# A minibinder against a BON domain-containing protein, edit by edit

Our starting point was an 80-residue minibinder that laid two helices across its target, a BON domain-containing protein. None of these binders was ever made or assayed, so every structure and every effect on binding is a prediction.

The target sequence: MAILAVFQPALAQNQPDNSGQNKQQNTTADQQSSASSDRQMTAKIRKALVADKKLSMYAHNVKIIVRQGAVTLKGPVHSDDEKQKIQDLAAQIAGADKVTNQITVQPQ

The starting binder: MSEEEEEFLIRNIKTALEYMEEILKDPEMRTPEGKKELKIHIEHEKKSMEEFKKLIKTKKLRELYRRMQEIYEKLLKMLD

Computed backbone of the complex, before any changes:
């Protein structure tokens, strides 16, 4: 279907043809891959959080939003240490520059 | 229970509810591969609810906890 753009011979020497075909198929596949990759990343972060038994149940319940590899963390915890630990775990999976930490801290 | 403690718990439970509802609505969780992740979520929510149950001291918290129970039961049925 999207074959026509793949077969444009205009740049003949531009034989990254494997790349070109992937790019044309990428419009829908990239969106689906990003959604699947985002769900997998969310699950990895959640698994890492709940596996850490030193974190409180509140830390285990923070909201994890992942969109196109960018992570947003929300929800209340009782300490800055937990807020930072959750960010560190998310950063190990998504990259530090991809994490926005909106967790709120209400000390006990 | 102080108002500050209740408000903190309300926010935490509501955050958990939003996440549980997202899982409930995700069709990928019904696939064989997604069910592996669903089991992890269910195990987490079960443990979380057991701890919340000890803290449910007000009518507002009881209503939220009942909502968690309802969604949790739906999540269990997704494993069928």
């Amino acid at each position: 279907m999207a074959i026509l753009a793949v077969f444009q011979p205009a740049l003949a020497q531009n034989q990254p043809d494997n790349s070109g075909q992937n790019k044309q198929q990428n419009t829908t596949a990239d969106q689906q891959s990003s959604a699947s990759s985002d769900r997998q990343m969310t699950a990895k972060i959640r698994k890492a959080l709940v596996a850490d038994k030193k974190l409180s149940m509140y830390a285990h319940n923070v909201k994890i939003i992942v969109r196109q590899g960018a992570v947003t963390l929300k929800g209340p915890v009782h300490s800055d240490d937990e807020k930072q630990k959750i960010q560190d775990l998310a950063a190990q999976i998504a990259g530090a520059d991809k994490v926005t930490n909106q967790i709120t801290v209400q000390p006990q | 229970m102080s108002e500050e403690e209740e408000e903190f718990l309300i926010r935490n439970i509501k955050t958990a509810l939003e996440y549980m509802e997202e899982i409930l609505k995700d069709p990928e969780m019904r696939t064989p591969e997604g069910k592996k992740e669903l089991k992890i979520h269910i195990e987490h929510e079960k443990k979380s609810m057991e701890e919340f149950k000890k803290l449910i001291k007000t009518k507002k918290l009881r209503e939220l906890y009942r909502r968690m129970q309802e969604i949790y039961e739906k999540l269990l049925k997704m494993l069928d």

Near the beginning of the binder's first helix, Phe8, Leu9, Arg11 and Asn12 met a target patch around Tyr58, Pro76 and Gln106. Farther along, binder Glu18 and Glu22 paired with target Lys63, and binder Tyr19 rested against target Arg46. The connecting loop reached target Arg39, and the second helix ran past target Ala43, Arg46 and Val50 to Met57.

Each mutant was built from the best design so far, which we'll call the incumbent, and was compared with it.

## Around target Tyr58 and out to the rim

The first mutant combined Asn12Thr with Phe52His and was predicted to be strongly deleterious. Binder Asn12 had hydrogen-bonded to the target's Tyr58 backbone and to its Asn61, while binder Phe52 had covered target Met57 and Tyr58. The mutant had no reliable placement. Threonine may have been too short for those bonds and histidine too polar for that surface, but the two effects could not be separated.

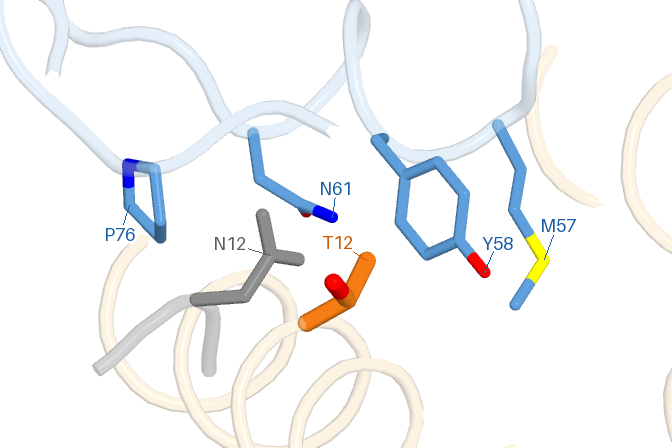
Asn12Thr near target Met57, Tyr58, Asn61 and Pro76, with the old side chain in gray, the new one in orange and target residues in blue. Only one of the repeated predictions is pictured each time, with dashes for its possible hydrogen bonds; a bond that most other predictions lack is treated as absent in the text.

Phe8Glu with Leu9Glu was expected to give a much weaker binder. Binder Phe8 had nestled among target Tyr58, Pro76, Val77, His78 and Gln106, with its neighbor Leu9 also touching that tyrosine. No dependable pose remained. Carboxylates are costly to pull out of water, so they were probably poor substitutes for these hydrophobic side chains.

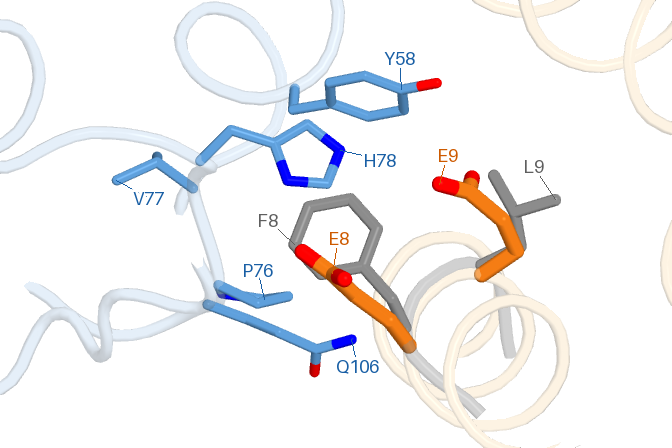
Phe8Glu and Leu9Glu laid onto the incumbent's pose, beside target Tyr58, Pro76, Val77, His78 and Gln106.

Lys25Asn, at the far end of the first helix, was predicted to be deleterious. Neither side chain kept a steady contact with the target, so the contacts did not explain the result. Asparagine's lower preference for helices may have played a part.

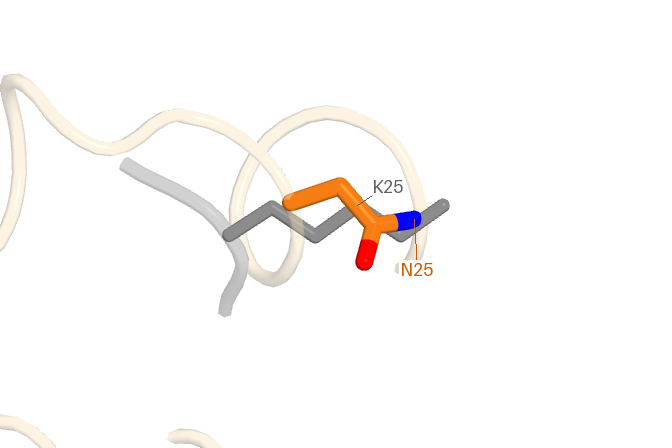
Lys25Asn, with no target residue close enough to be drawn.

## The polar contacts and the target's Pro76 patch

A mutant carrying Arg11Val and Glu28Gln was expected to be a far weaker binder. Binder Arg11 had lain against target Pro76 and hydrogen-bonded to target Gln106, and Glu28 in the binder's loop had formed a salt bridge with target Arg39. Afterward the pose was uncertain. Valine lacks arginine's reach and glutamine lacks glutamate's charge, so either edit could have contributed.

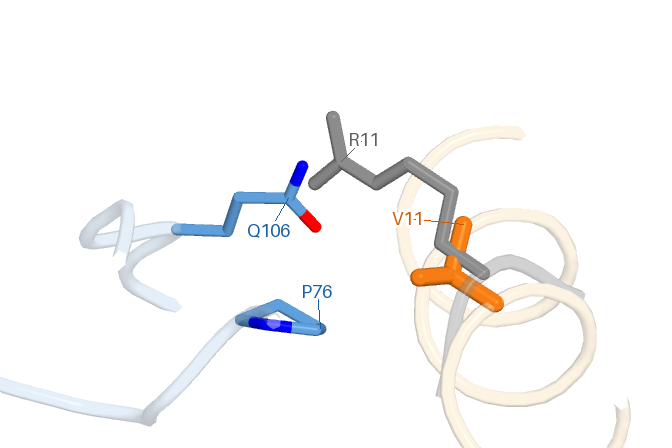
Arg11Val beside target Pro76 and Gln106.

For Glu22His, the predicted effect was deleterious. From the first helix, binder Glu22 had made a salt bridge with target Lys63, whereas the histidine mutant could not be placed with confidence. A mostly uncharged ring was presumably a poorer partner for that lysine.

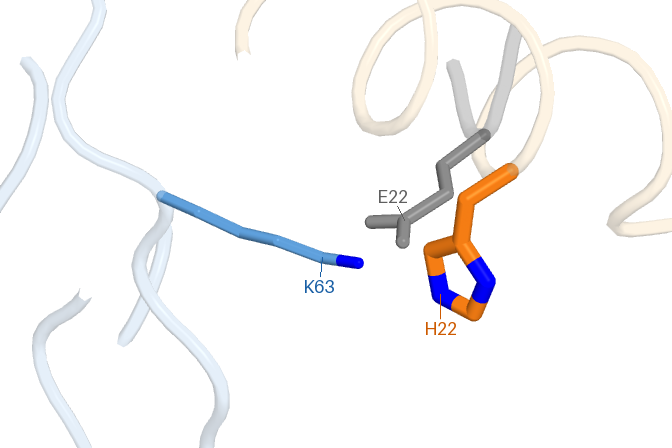
Glu22His beside target Lys63.

Next came Phe8Tyr, which was predicted to be strongly deleterious. The edit added just a hydroxyl to the ring seated between target Tyr58 and the Pro76 loop, yet it left no trustworthy pose. Perhaps the site had no room for the extra oxygen, or no hydrogen-bond partner to offer it.

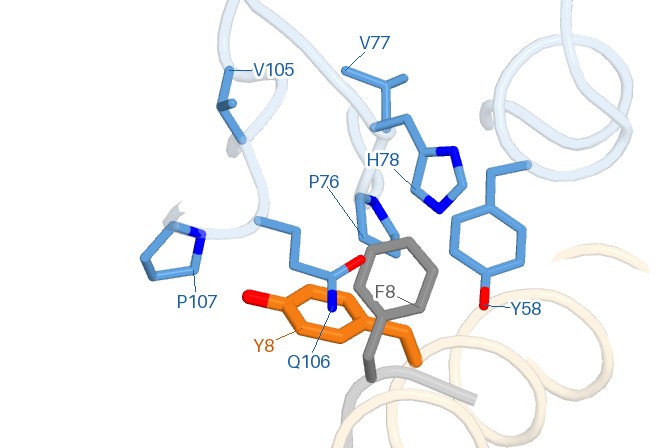
Phe8Tyr among target Tyr58, Pro76, Val77, His78, Val105, Gln106 and Pro107.

On the second helix, Glu37Met and Phe52Val together were expected to yield a weaker binder. Binder Glu37 had touched target Ala43, and binder Phe52 had leaned on target Met57 and Tyr58. The new arrangement was too uncertain to read. Valine may have covered less of that hydrophobic surface, though removing an acid near the target's arginines could also have mattered.

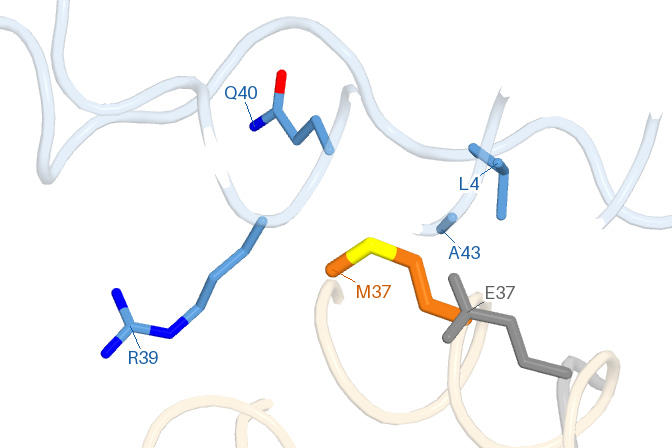
Glu37Met with target Leu4, Arg39, Gln40 and Ala43.

Arg11Leu, on its own, was predicted to be highly deleterious. Where the arginine had contacted target Pro76 and Gln106, the leucine mutant had no well-defined pose. Leucine could in principle lie against a proline, but its side chain cannot donate a hydrogen bond. This suggested that the position needed arginine's length or polar tip.

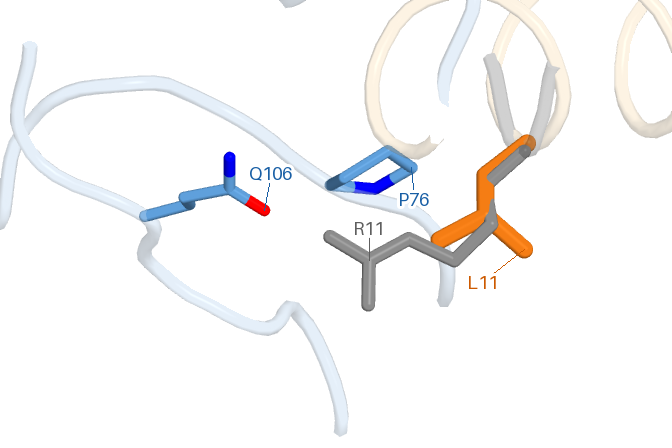
Arg11Leu overlaid on the incumbent's pose, near target Pro76 and Gln106.

Glu4Asp, near the start of the first helix, was predicted to be neutral. Both versions made a backbone hydrogen bond with target Gln106, which probably explains why shortening the side chain mattered so little. The starting design remained the incumbent.

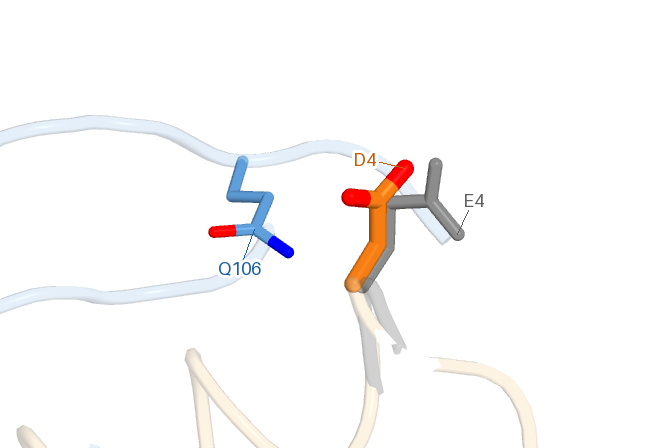
Glu4Asp beside target Gln106.

With Arg11Tyr and Asn12Ile, the expectation was a much weaker binder. The original pair had supplied hydrogen bonds to target Gln106, Asn61 and the Tyr58 backbone, and the mutant found no convincing seat. Isoleucine has no polar group to stand in for an amide, and tyrosine lacks arginine's charge and flexibility. Either loss might have been enough.

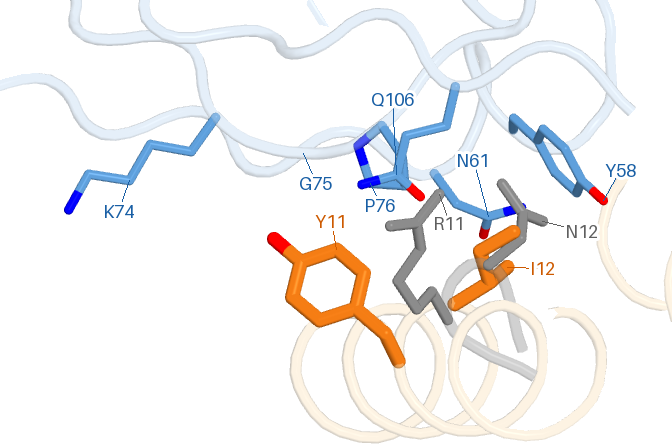
Arg11Tyr and Asn12Ile with target Tyr58, Asn61, Lys74, Gly75, Pro76 and Gln106.

## Facing target Arg46 and Lys63

His41Phe, on the second helix, was predicted to be beneficial. Both rings rested on target Arg46, but phenylalanine may have offered a better surface for the arginine's aliphatic stem or flat, charged head.

Elsewhere, binder Asn12 gained packing against target Asn61 and a hydrogen bond to the target's Pro76 backbone, and binder Tyr19 reached target Lys63. Binder Thr15 lost touch with that lysine, and binder His44 gave up its hydrogen bond to target Asn61. His41Phe was carried forward in the new incumbent.

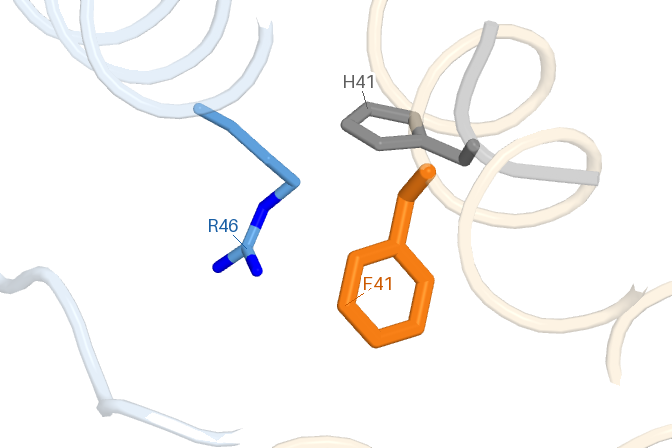
His41Phe beside target Arg46.

Adding Tyr19Glu and Ile42Val was expected to make a stronger binder. In the incumbent, Tyr19 had lain against target Arg46 and Lys63, with hydrogen bonds to that arginine and to the target's Ile64 backbone. Glutamate made a salt bridge with the arginine and still touched the lysine. Binder Thr15 regained target Lys63, while contacts from binder Glu33 to target Ser36 and from binder His44 to target Arg46 disappeared.

An acid between two basic residues offered a plausible explanation, especially as binder position 42 had no lasting target contact before or after. Still, neither edit was tried alone. Both joined the incumbent.

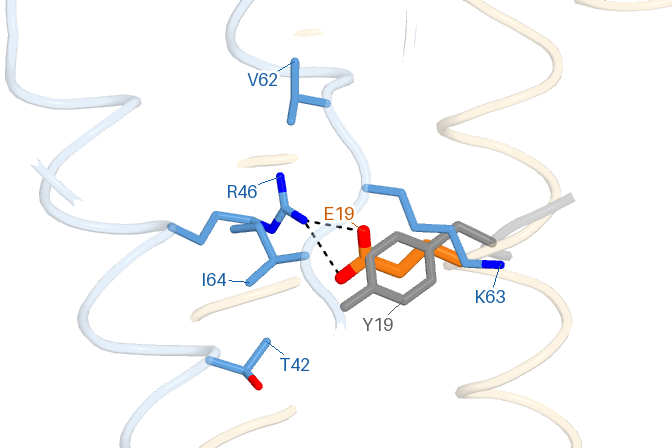
Tyr19Glu among target Thr42, Arg46, Val62, Lys63 and Ile64.

The pairing of Glu4Lys with Glu22Asp was predicted to be beneficial. Binder position 4 kept its backbone hydrogen bond with target Gln106, and position 22 kept its salt bridge with target Lys63. The differences lay elsewhere: binder Thr15, Glu18 and Met29 gained packing against target Val62, Lys63 and Arg39, respectively. Binder His44 lost contact with target Lys47, and binder Ser48 lost its hydrogen bond to target Asn61.

The shorter acid may have let the helix settle differently, or the lysine may have eased repulsion within the binder's acidic opening stretch. The credit could not be divided, and both edits were kept.

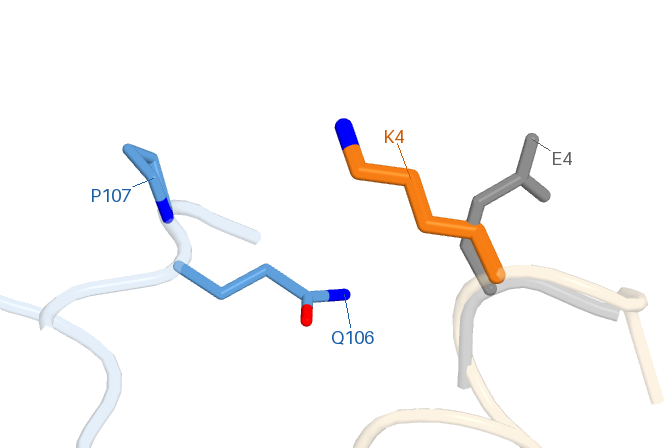
Glu4Lys near target Gln106 and Pro107.

## The surface around target Met57 and Tyr58

Leu9Ile together with Glu51Phe was expected to produce a weaker binder. Binder Leu9 had sat against target Tyr58, which isoleucine only grazed. On the second helix, Glu51 had touched target Met57, and phenylalanine extended that contact to Tyr58.

Meanwhile, binder Phe52 lost target Met57 and Asn61, and binder Thr15 lost target Gly75. Binder Asp26 gained a salt bridge with target Arg39, but binder Lys47 came near the like-charged target Lys53. The disturbed packing may have outweighed the gains, and the incumbent stayed.

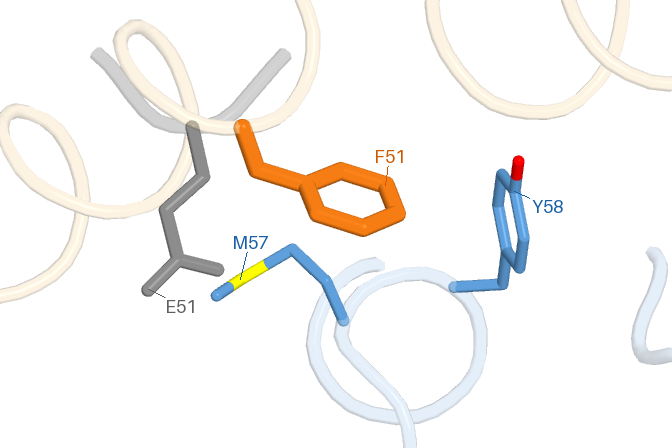
Glu51Phe in the double mutant, beside target Met57 and Tyr58.

Glu51Phe alone was predicted to be deleterious, so the ring carried a cost even without Leu9Ile. It again added target Tyr58 to the existing Met57 contact. This time binder Leu55 lost target Met57, and binder Met29 lost target Arg39. In both mutants a neighbor came off the methionine, suggesting that the bulky ring competed for a surface already covered.

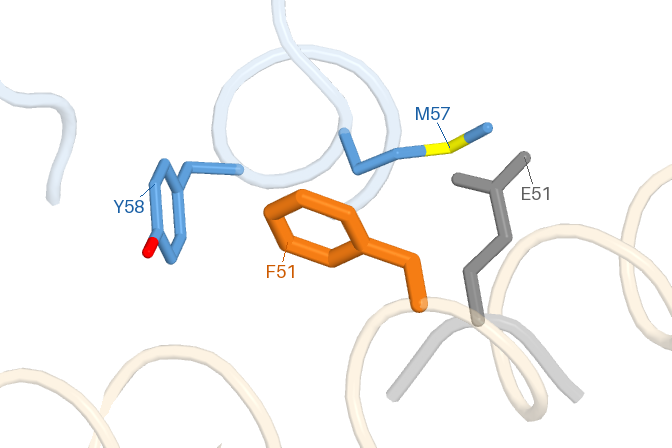
Glu51Phe alone, beside target Met57 and Tyr58.

Back on the first helix, Phe8Asn was expected to give a far weaker binder. The phenyl ring had spanned target Tyr58, the Pro76 loop and Gln106, and without it the binder had no reliable position. A small polar amide probably left much of that site unfilled.

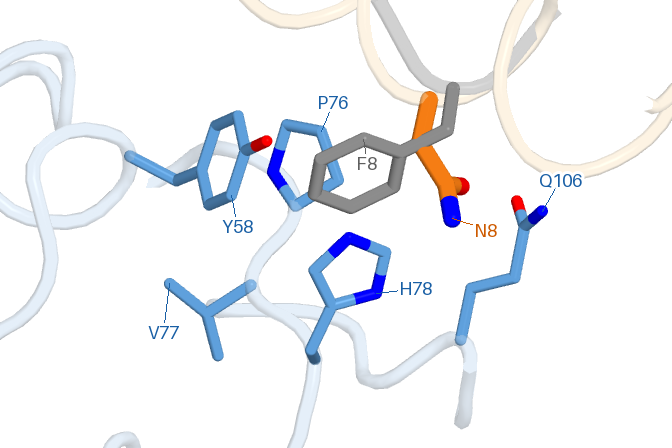
Phe8Asn superimposed on the incumbent's pose, with target Tyr58, Pro76, Val77, His78 and Gln106.

The predicted effect of Phe8Asp was strongly deleterious. The ring's seat against target Tyr58 and Pro76 again gave way to an unresolved pose. Aspartate is about as small as asparagine, and it would also bring a charge into a site that appeared to favor a nonpolar ring.

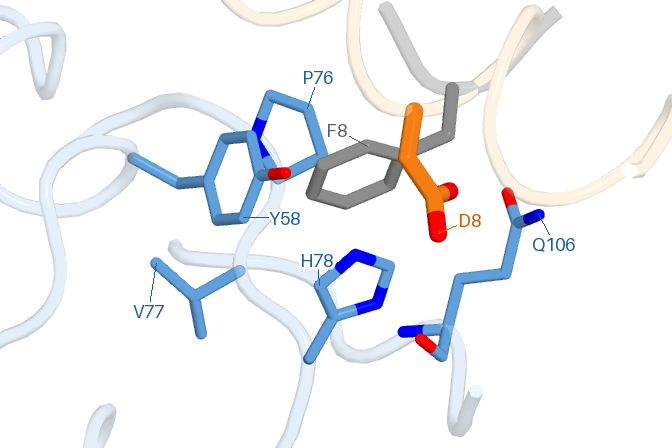
Phe8Asp laid onto the incumbent's pose, with target Tyr58, Pro76, Val77, His78 and Gln106.

Combining Lys4Glu with Phe8Asp was expected to make a much weaker binder. Binder Lys4 had made the backbone hydrogen bond with target Gln106, next to the ring's site, but no new contacts could be assigned with confidence. Because Phe8Asp alone had produced a large predicted loss, it was the likely cause here, and restoring the original glutamate did not rescue it.

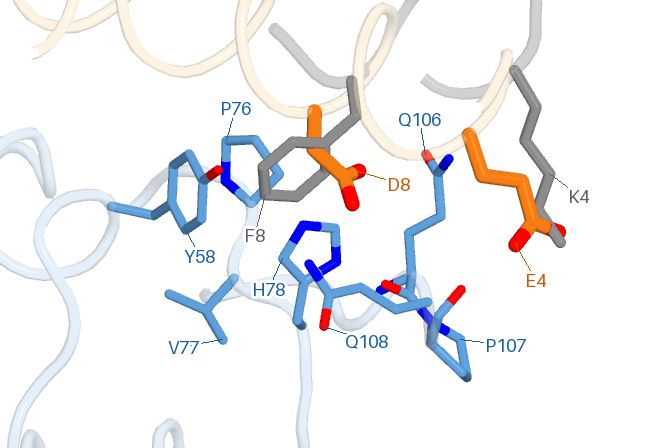
Lys4Glu and Phe8Asp overlaid on the incumbent's pose, with target residues including Tyr58, Pro76, His78 and Gln106.

Glu51Asn was predicted to be neutral. Asparagine touched target Met57 just as glutamate had, suggesting that this position could do without a negative charge, although it had not suited a large ring. The incumbent kept its glutamate.

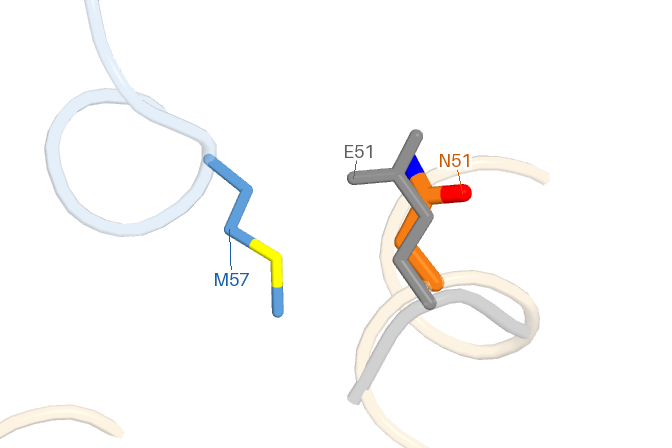
Glu51Asn beside target Met57.

## The interface as a whole

The best design overall carried Glu4Lys, Tyr19Glu, Glu22Asp, His41Phe and Ile42Val. Its interface was modelled with confidence, and it was expected to be a much stronger binder than the starting design.

Its sequence: MSEKEEEFLIRNIKTALEEMEDILKDPEMRTPEGKKELKIFVEHEKKSMEEFKKLIKTKKLRELYRRMQEIYEKLLKMLD

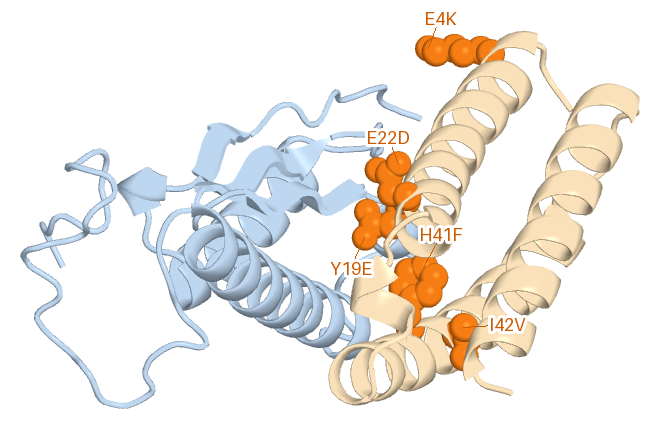
The whole final complex, with the target in pale blue, the binder in pale orange and the side chains that differ from the start as orange spheres.

So what did this target want? The predictions favored phenylalanine at binder position 8, seated between target Tyr58 and the Pro76 loop, with Leu9 alongside. They favored arginine at 11, reaching target Pro76 and Gln106. Binder Asn12, with its hydrogen bonds to the target backbone, Phe52, covering target Met57 and Tyr58, and the acids at 28 and 37, facing target Arg39, also looked worth keeping, although these were only ever edited alongside other positions.

Opposite target Arg46 and Lys63, the predictions favored acids and a nonpolar ring. In the best design, binder Glu19 paired with the arginine and also hydrogen-bonded to the target's Ile64 backbone, binder Glu18 and Asp22 paired with the lysine, and binder Phe41 lay against the arginine. There appeared to be more freedom at binder position 4, whose contact was a backbone hydrogen bond, and at 51, where either glutamate or asparagine served.

The predictions argued against putting an acid, an amide or even tyrosine at binder position 8, and against trading Arg11 for an aliphatic side chain. They also disfavored histidine at 22, asparagine at 25 and phenylalanine at 51. What they favored was preserving the close fit around target Tyr58 and Pro76 while complementing the basic surface next to it.